# Reading the FabZ binding surface through swaps in a minibinder

The starting design is a 63-residue minibinder that lays one of its beta strands alongside a strand of its target, the 3-hydroxyacyl-[acyl-carrier-protein] dehydratase FabZ from Rickettsia africae. All structures and binding outcomes here are computational estimates, and none has been measured.

Target sequence: MIIDITEIMDWIPHRYPFLLVDRVLKIDPNKSITGIKNVTVNEPQFTGHFPARPVMPGVLMVEAMAQLAAVLVAKSLGSTKNKEVFLMTIENAKFRRIVQPGDTMYIHAVIDQQRANVWKFSSTVTVEGEIAAESKFTAMIKDKT

Starting binder: MKIIIVNIAQLEDGSYWILFYIQRKNEEGDDDFKRGAIVLPEEEFSRENVLRRVQEAAERLVQ

The predicted pose of the binder on its target:
């Protein structure tokens, strides 16, 4: 049920400084996943965003959603070593609360639809029980050639 | 429209993988994104070439 960082690294190829999921708290293959990303001041994006006031960039919250969804896909298929994402679009992303060092992002992703090589997701980020971000996204995943 | 480079990683063969997002406001005031990536040979890696190549790839993604 709980998946730690070393197992996450077995399921997705992302690595420092661009691995944005620290732990999976719950996973229901082919349905949903919940995980966390602890936000800390030592992360490289904060050198530039913003020097006087560290704020988690919205695009990195979207990327965290995408990485967590990739874990869900890998666990649902049993392996994605011969798979690649060749198209990903994100629609209607809303950023409702500033996220900053000291926050823990609770990330939830649900498969809305899966047909052929197309996977559609709805995802949220919550911090201290409040929605900080939400979005829908579509990933097209194919076999590596 | 805004192009955001989110990661640059050197691959085992010495080339550079560059991940970027294209961000734009839609008519509802929400953000839409597209995620893209390019690979540059090591000998082509420079600030100017990264910016040019990412811009070109981004333009193809939004056509």
């Amino acid at each position: 049920m709980i998946i730690d960082i070393t197992e996450i690294m077995d399921w997705i190829p992302h690595r420092y400084p661009f691995l944005l999921v620290d732990r999976v708290l719950k996973i229901d293959p082919n349905k949903s996943i919940t995980g966390i990303k602890n936000v800390t001041v030592n992360e490289p994006q904060f050198t530039g965003h913003f020097p006087a006031r560290p704020v988690m960039p919205g695009v990195l919250m979207v990327e965290a959603m995408a990485q967590l969804a990739a874990v869900l896909v890998a666990k649902s298929l049993g392996s994605t070593k011969n798979k690649e994402v060749f198209l990903m679009t994100i629609e209607n992303a809303k950023f409702r609360r500033i996220v900053q060092p000291g926050d823990t992002m609770y990330i939830h992703a649900v498969i809305d639809q899966q047909r052929a090589n197309v996977w559609k997701f709805s995802s949220t980020v919550t911090v201290e029980g409040e929605i900080a971000a939400e979005s829908k996204f579509t990933a097209m995943i194919k076999d590596k050639t | 429209m805004k192009i955001i480079i989110v990661n640059i990683a050197q691959l085992e063969d010495g080339s550079y993988w560059i991940l970027f997002y294209i961000q734009r406001k839609n008519e509802e005031g929400d953000d839409d994104f597209k995620r893209g990536a390019i690979v540059l040979p090591e000998e082509e890696f420079s600030r100017e070439n990264v910016l040019r190549r990412v811009q070109e790839a981004a333009e193809r993604l939004v056509q």

The binder's third strand does the pairing through backbone hydrogen bonds, from Asp31 to the target's Asn92 and Ala93, from Phe33 to its Ile90, and from Arg35 to its Met88. Binder Asp30 and Arg35 form salt bridges with target Lys94 and Glu63, respectively.

On the first two strands, the binder's Ile4, Val6, Asn7 and Leu19 cover a hydrophobic patch made of target Phe18, Val59 and Leu60. Binder Tyr21 rests against target Val59, Val62 and Ile90 and hydrogen-bonds to Glu63.

A script picks the swaps. Each variant is built on, and compared with, the best design so far, called the reference.

## 1. D31M and F33S

Next to the starting design, the variant with D31M and F33S is predicted to bind far worse. Before the swaps, binder Asp31 touches target Phe95, while Phe33 nestles among the target's Val59, Val62, Ile90, Ala93 and Phe95. Afterwards, the binder cannot be placed reliably. Trading a large aromatic ring for a small polar serine is a likely cause, though the two swaps cannot be separated. Both are dropped.

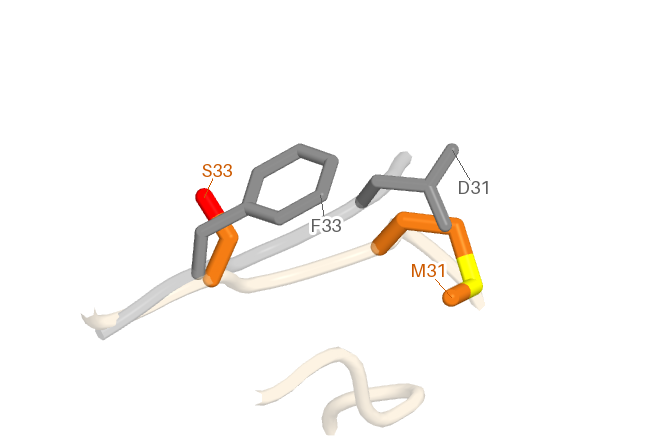
F33S and D31M, with the old binder laid onto the new pose; close-ups show old side chains in gray, new ones in orange and target residues in blue, though none is near enough here. The close-ups each come from a single predicted structure, whose polar contacts are dashed; the description keeps to bonds found in a majority of the models.

## 2. N7H and I22T

Together, N7H and I22T probably improve binding slightly. On the first strand, Asn7 touches only target Phe18, whereas His7 also reaches Pro17. A flat histidine ring plausibly suits these two ring-bearing loop residues. Position 22, on the second strand, has no consistent target contact before or after, but may still contribute. Both swaps enter the reference.

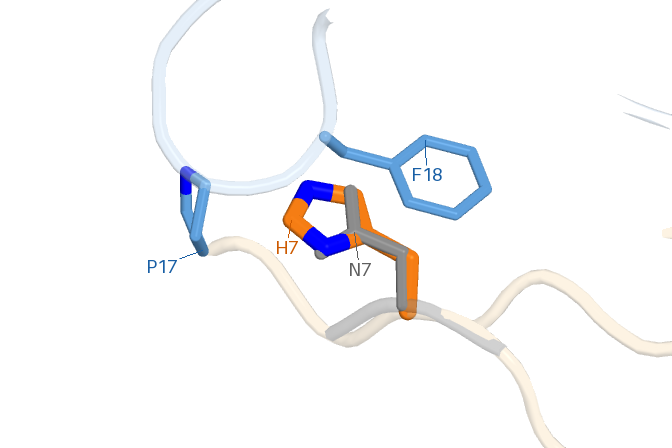
N7H beside target Pro17 and Phe18.

## 3. L19Y and Y21W

With L19Y and Y21W introduced, predicted affinity falls sharply. In the reference's second strand, Leu19 leans on target Phe18, and Tyr21 meets target Val59 and Ile90 while bonding to Glu63. The variant has no convincing bound position. Two larger side chains may crowd the interface, although either could be responsible alone. The reference stays.

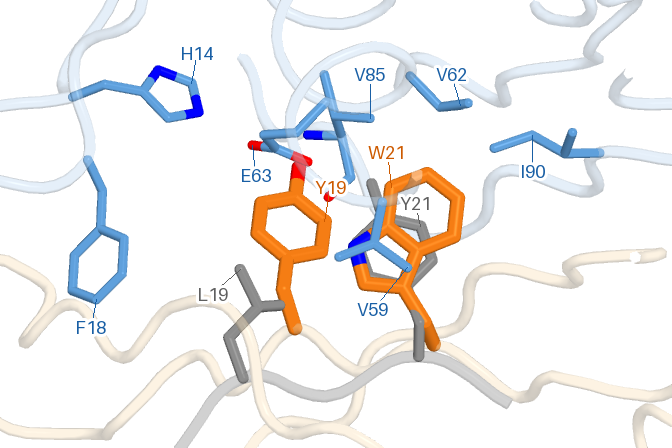
Y21W and L19Y among target residues including Phe18, Val59, Glu63 and Ile90.

## 4. W17E

Compared with the reference, the W17E variant is expected to bind far better. Neither tryptophan nor glutamate at this second-strand position keeps a contact with the target, so the contacts do not explain the gain. Replacing a bulky aromatic with a charged group might benefit the binder's own fold or surface. W17E is carried forward.

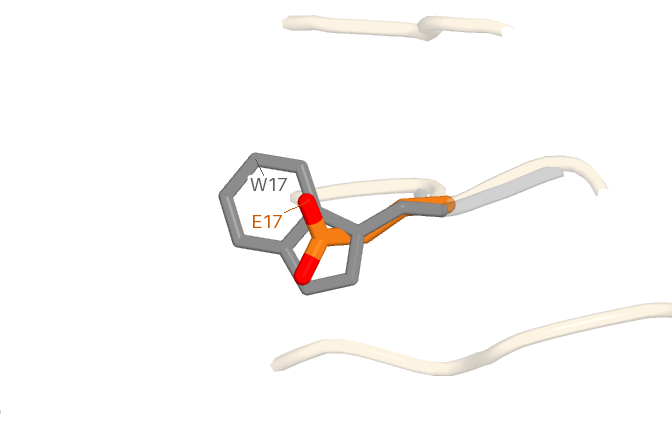
W17E, with no target residue close enough to draw.

## 5. V6M

V6M probably impairs binding. On the first strand, methionine touches the same target residues as valine: Phe18, Val59 and Leu60. Binder Tyr21 even gains a contact with target Met88. The contacts offer no clear reason for the decline, but compact, beta-branched valine favors strands and may fit this patch better than a long, flexible chain. Val6 stays.

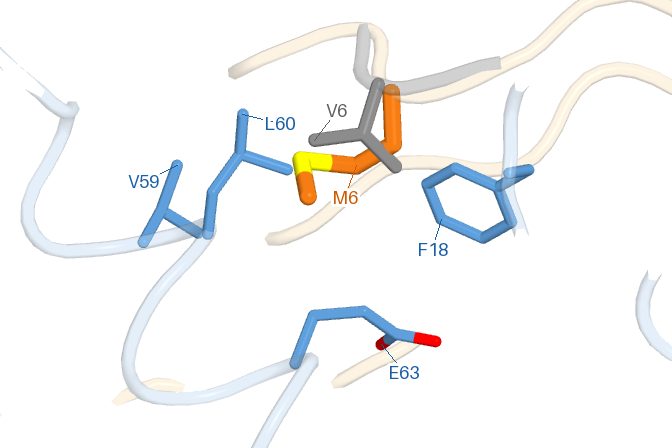
V6M with target Phe18, Val59, Leu60 and Glu63.

## 6. K2R

With K2R in place, computed affinity rises. This first-strand swap keeps the positive charge, and neither residue holds on to the target. Binder Tyr21 picks up target Met88, but that also happens with V6M, so it is a weak explanation by itself. K2R joins the reference.

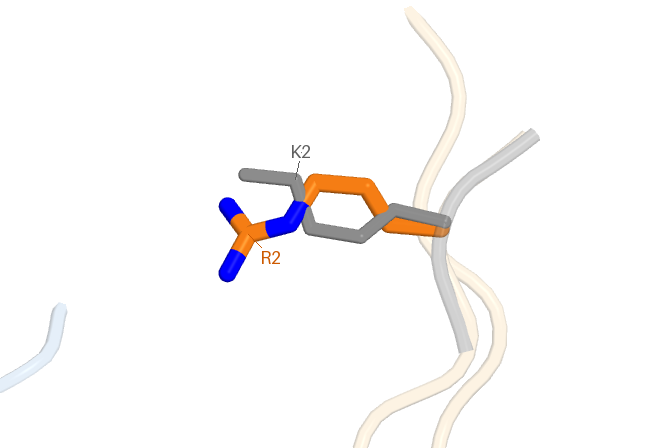
K2R, with no target residue in drawing range.

## 7. R24Q and R53K

The variant with R24Q and R53K is predicted to bind about as well as the reference. Position 24 lies in the binder's second strand and position 53 in its helix, and neither engages the target steadily in either form. A new packing contact between binder Tyr21 and target Glu63 brings no evident benefit. Neither swap is kept.

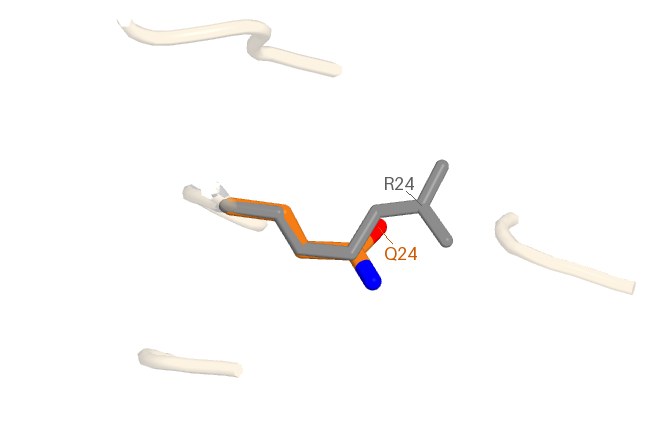
R24Q, with no target residue near enough to show.

## 8. H7P

H7P probably weakens binding severely. His7 lies against target Pro17 and Phe18, but with proline there the binder finds no dependable pose. Proline lacks a backbone amide hydrogen and restricts backbone angles, so it may distort the first strand, which also carries Ile4 and Val6. The reference keeps histidine.

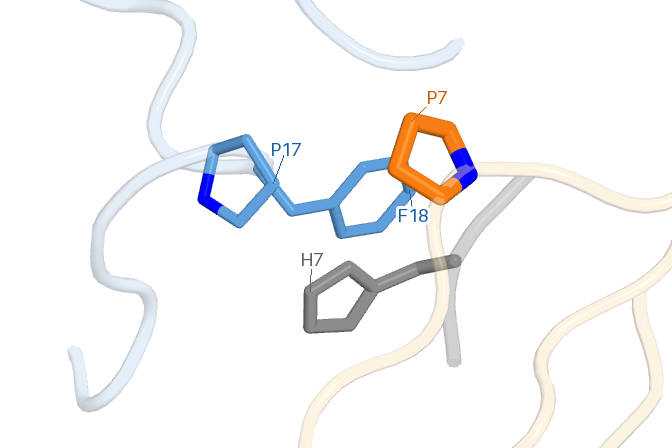
H7P next to target Pro17 and Phe18.

## 9. Y21M

Once Y21M is introduced, modelled affinity drops steeply. Tyr21 now touches target Val59, Met88 and Ile90 and hydrogen-bonds to Glu63. With methionine, the binder's placement becomes uncertain. Methionine is hydrophobic but has neither ring nor hydroxyl, which suggests that greasiness alone is insufficient here. The swap is discarded.

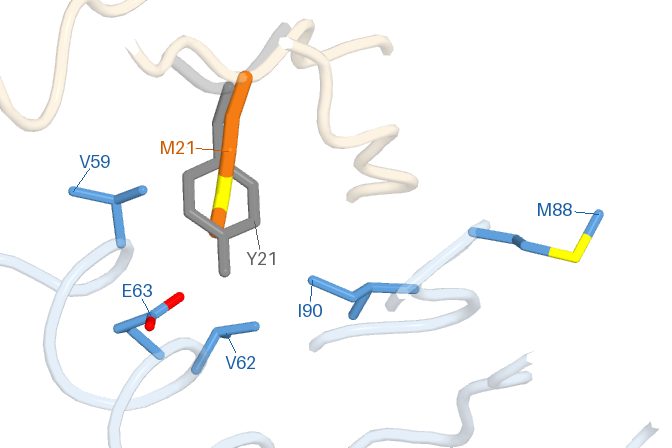
Y21M with target Val59, Val62, Glu63, Met88 and Ile90.

## 10. D31I

Next to the reference, the D31I variant is predicted to bind worse. Isoleucine keeps aspartate's backbone bonds to target Asn92 and Ala93 and its contact with Phe95. The differences lie farther away: binder Tyr21 and Arg35 both lose target Met88, including Arg35's backbone bond, and Arg35 touches target Leu87 instead. The swap may loosen the other end of the strand pairing. Asp31 stays.

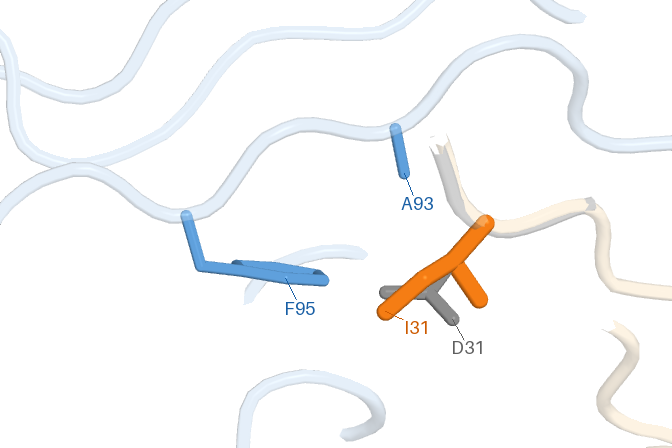
D31I beside target Ala93 and Phe95.

## 11. R35K

R35K is likely to impair binding. Lysine preserves the salt bridge to target Glu63 but loses the backbone bond and packing with Met88, touching Leu87 instead. Binder Tyr21 also trades Met88 for Leu87. Charge is apparently only part of the job, and arginine's broad guanidinium group may help hold the third strand in position. Arg35 is retained.

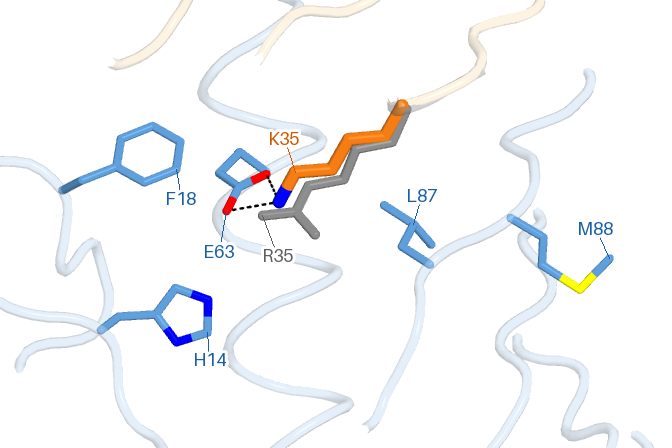
R35K with target His14, Phe18, Glu63, Leu87 and Met88.

## 12. Y21F

With Y21F, expected affinity falls a long way. The ring still meets target Val59 and Ile90, but it now rests against Glu63 without a hydrogen bond and exchanges Met88 for Leu87. Elsewhere, binder Asp30 loses its hydrogen bond to target Asn92, Phe33 its contact with Val62, and Arg35 its backbone bond to Met88.

Since the swap removes only a hydroxyl, that group's bond to Glu63 seems to help align the wider interface. Tyrosine remains.

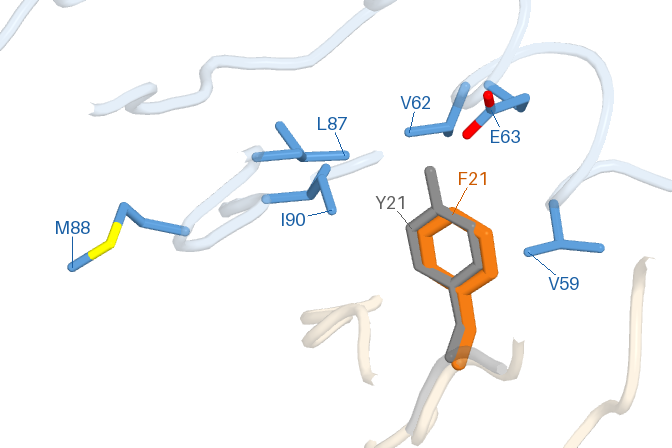
Y21F among target Val59, Val62, Glu63, Leu87, Met88 and Ile90.

## 13. N26Q

Set against the reference, the N26Q variant is modelled as binding far worse. Asn26, on the second strand, only grazes target Asn92, yet lengthening it by one methylene leaves the binder without a well-defined pose. So faint a contact does not explain the loss. Asparagine may help shape the turn toward the third strand, and it stays.

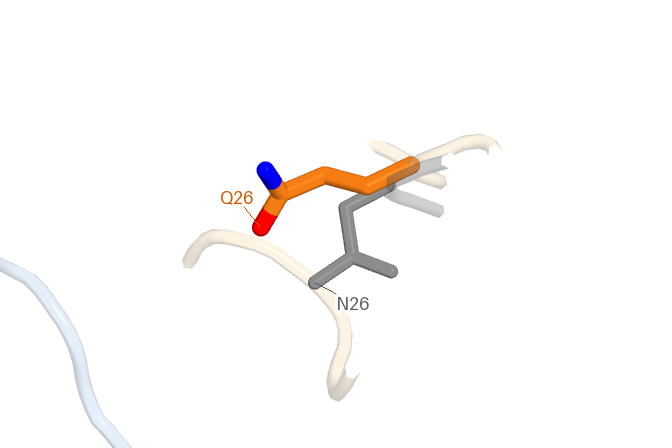
N26Q, with the old binder overlaid on the new pose and no target residue close enough to draw.

## 14. Y21N and D30L

Combining Y21N and D30L probably does great harm to binding. In the reference, Tyr21 links hydrophobic packing to target Glu63, while Asp30 hydrogen-bonds to target Asn92 and pairs with Lys94. The variant yields no trustworthy placement. Asparagine lacks tyrosine's reach and leucine cannot form a salt bridge, so either or both could matter. Neither is adopted.

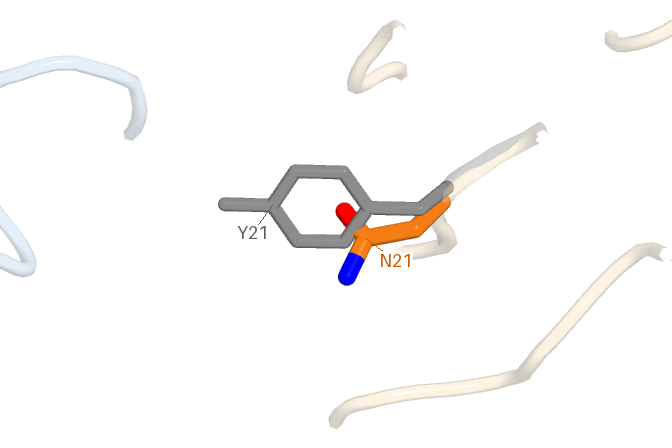
Y21N, with the old binder laid onto the new pose and no target residue in range.

## 15. H7N and R53L

With H7N and R53L introduced, predicted affinity holds about steady. Returning to Asn7 keeps target Phe18 and gives up Pro17, while helix position 53 still has no lasting target contact. Binder Tyr21 also loses target Met88, and binder Glu28 loses a hydrogen bond to Asn92. These contacts look dispensable, unless R53L compensates for them. The reference is unchanged.

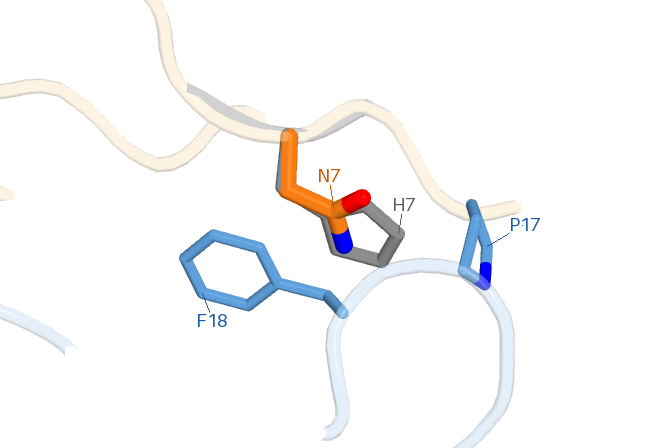
H7N beside target Pro17 and Phe18.

## 16. Y21S

Relative to the reference, the Y21S variant is expected to bind far worse. Tyrosine's contacts with target Val59, Glu63, Met88 and Ile90 give way to an uncertain pose. Serine has a hydroxyl too, but presumably holds it too near the backbone to reach Glu63, and leaves the ring's space empty. Tyr21 is kept.

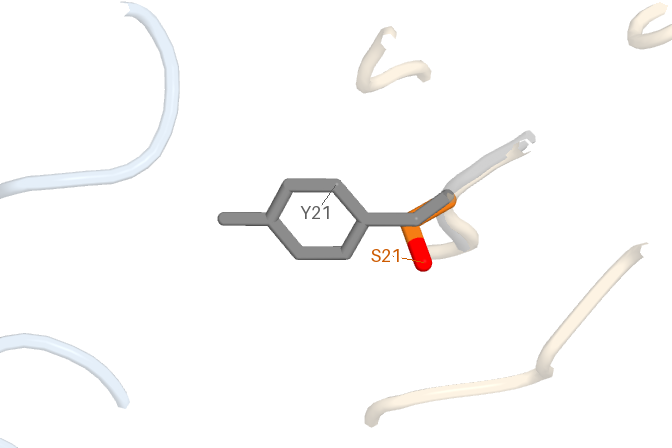
Y21S, with the old binder superimposed on the new pose and no target residue near enough to show.

## 17. H7M

H7M probably impairs binding greatly. Methionine keeps target Phe18 but loses Pro17. Binder Tyr21 leaves target Met88 and presses on Glu63 and Leu87, and Arg35 also meets Leu87. Binder Glu28 and Lys34 lose their links to target Asn92 and Thr89, respectively.

Asparagine misses Pro17 too, at little apparent cost, so that loss alone is an unlikely cause. Position 7 may instead prefer a compact polar side chain. His7 stays.

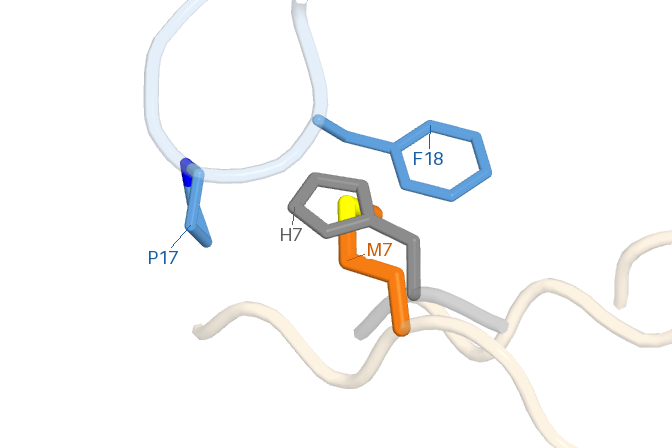
H7M with target Pro17 and Phe18.

## The final design

The best design overall carries K2R, N7H, W17E and I22T. It is predicted to bind far better than the start, with a confidently modelled interface.

Final binder: MRIIIVHIAQLEDGSYEILFYTQRKNEEGDDDFKRGAIVLPEEEFSRENVLRRVQEAAERLVQ

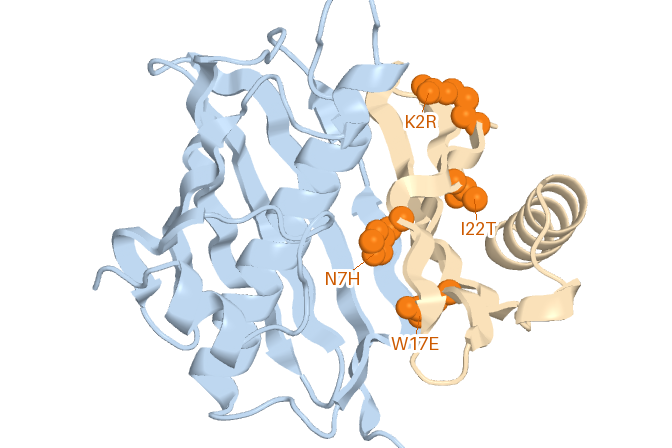
The final complex, with the target in pale blue, the binder in pale orange and the side chains changed by K2R, N7H, W17E and I22T as orange spheres.

## What this target wants from a binder

The predictions favor a binder strand that pairs with the target from Met88 to Ala93. They prefer aspartate to isoleucine at binder position 31, and arginine to lysine at 35. The broad hydrophobic contacts of Phe33 and the salt bridge from Asp30 also look worth keeping, though neither is changed alone.

The clearest preference is for tyrosine at binder position 21, with a ring for target Val59 and Ile90 and a hydroxyl for Glu63. Around target Phe18, the predictions favor compact hydrophobic valine at binder position 6 and polar histidine or asparagine at 7. Binder residues with little or no target contact count as well: Glu17, Arg2 and Asn26 are all favored, for reasons the contacts leave open.

The predictions argue against replacing Tyr21, putting proline at position 7, placing methionine at 6 or 7, and assuming that a conservative swap will be harmless.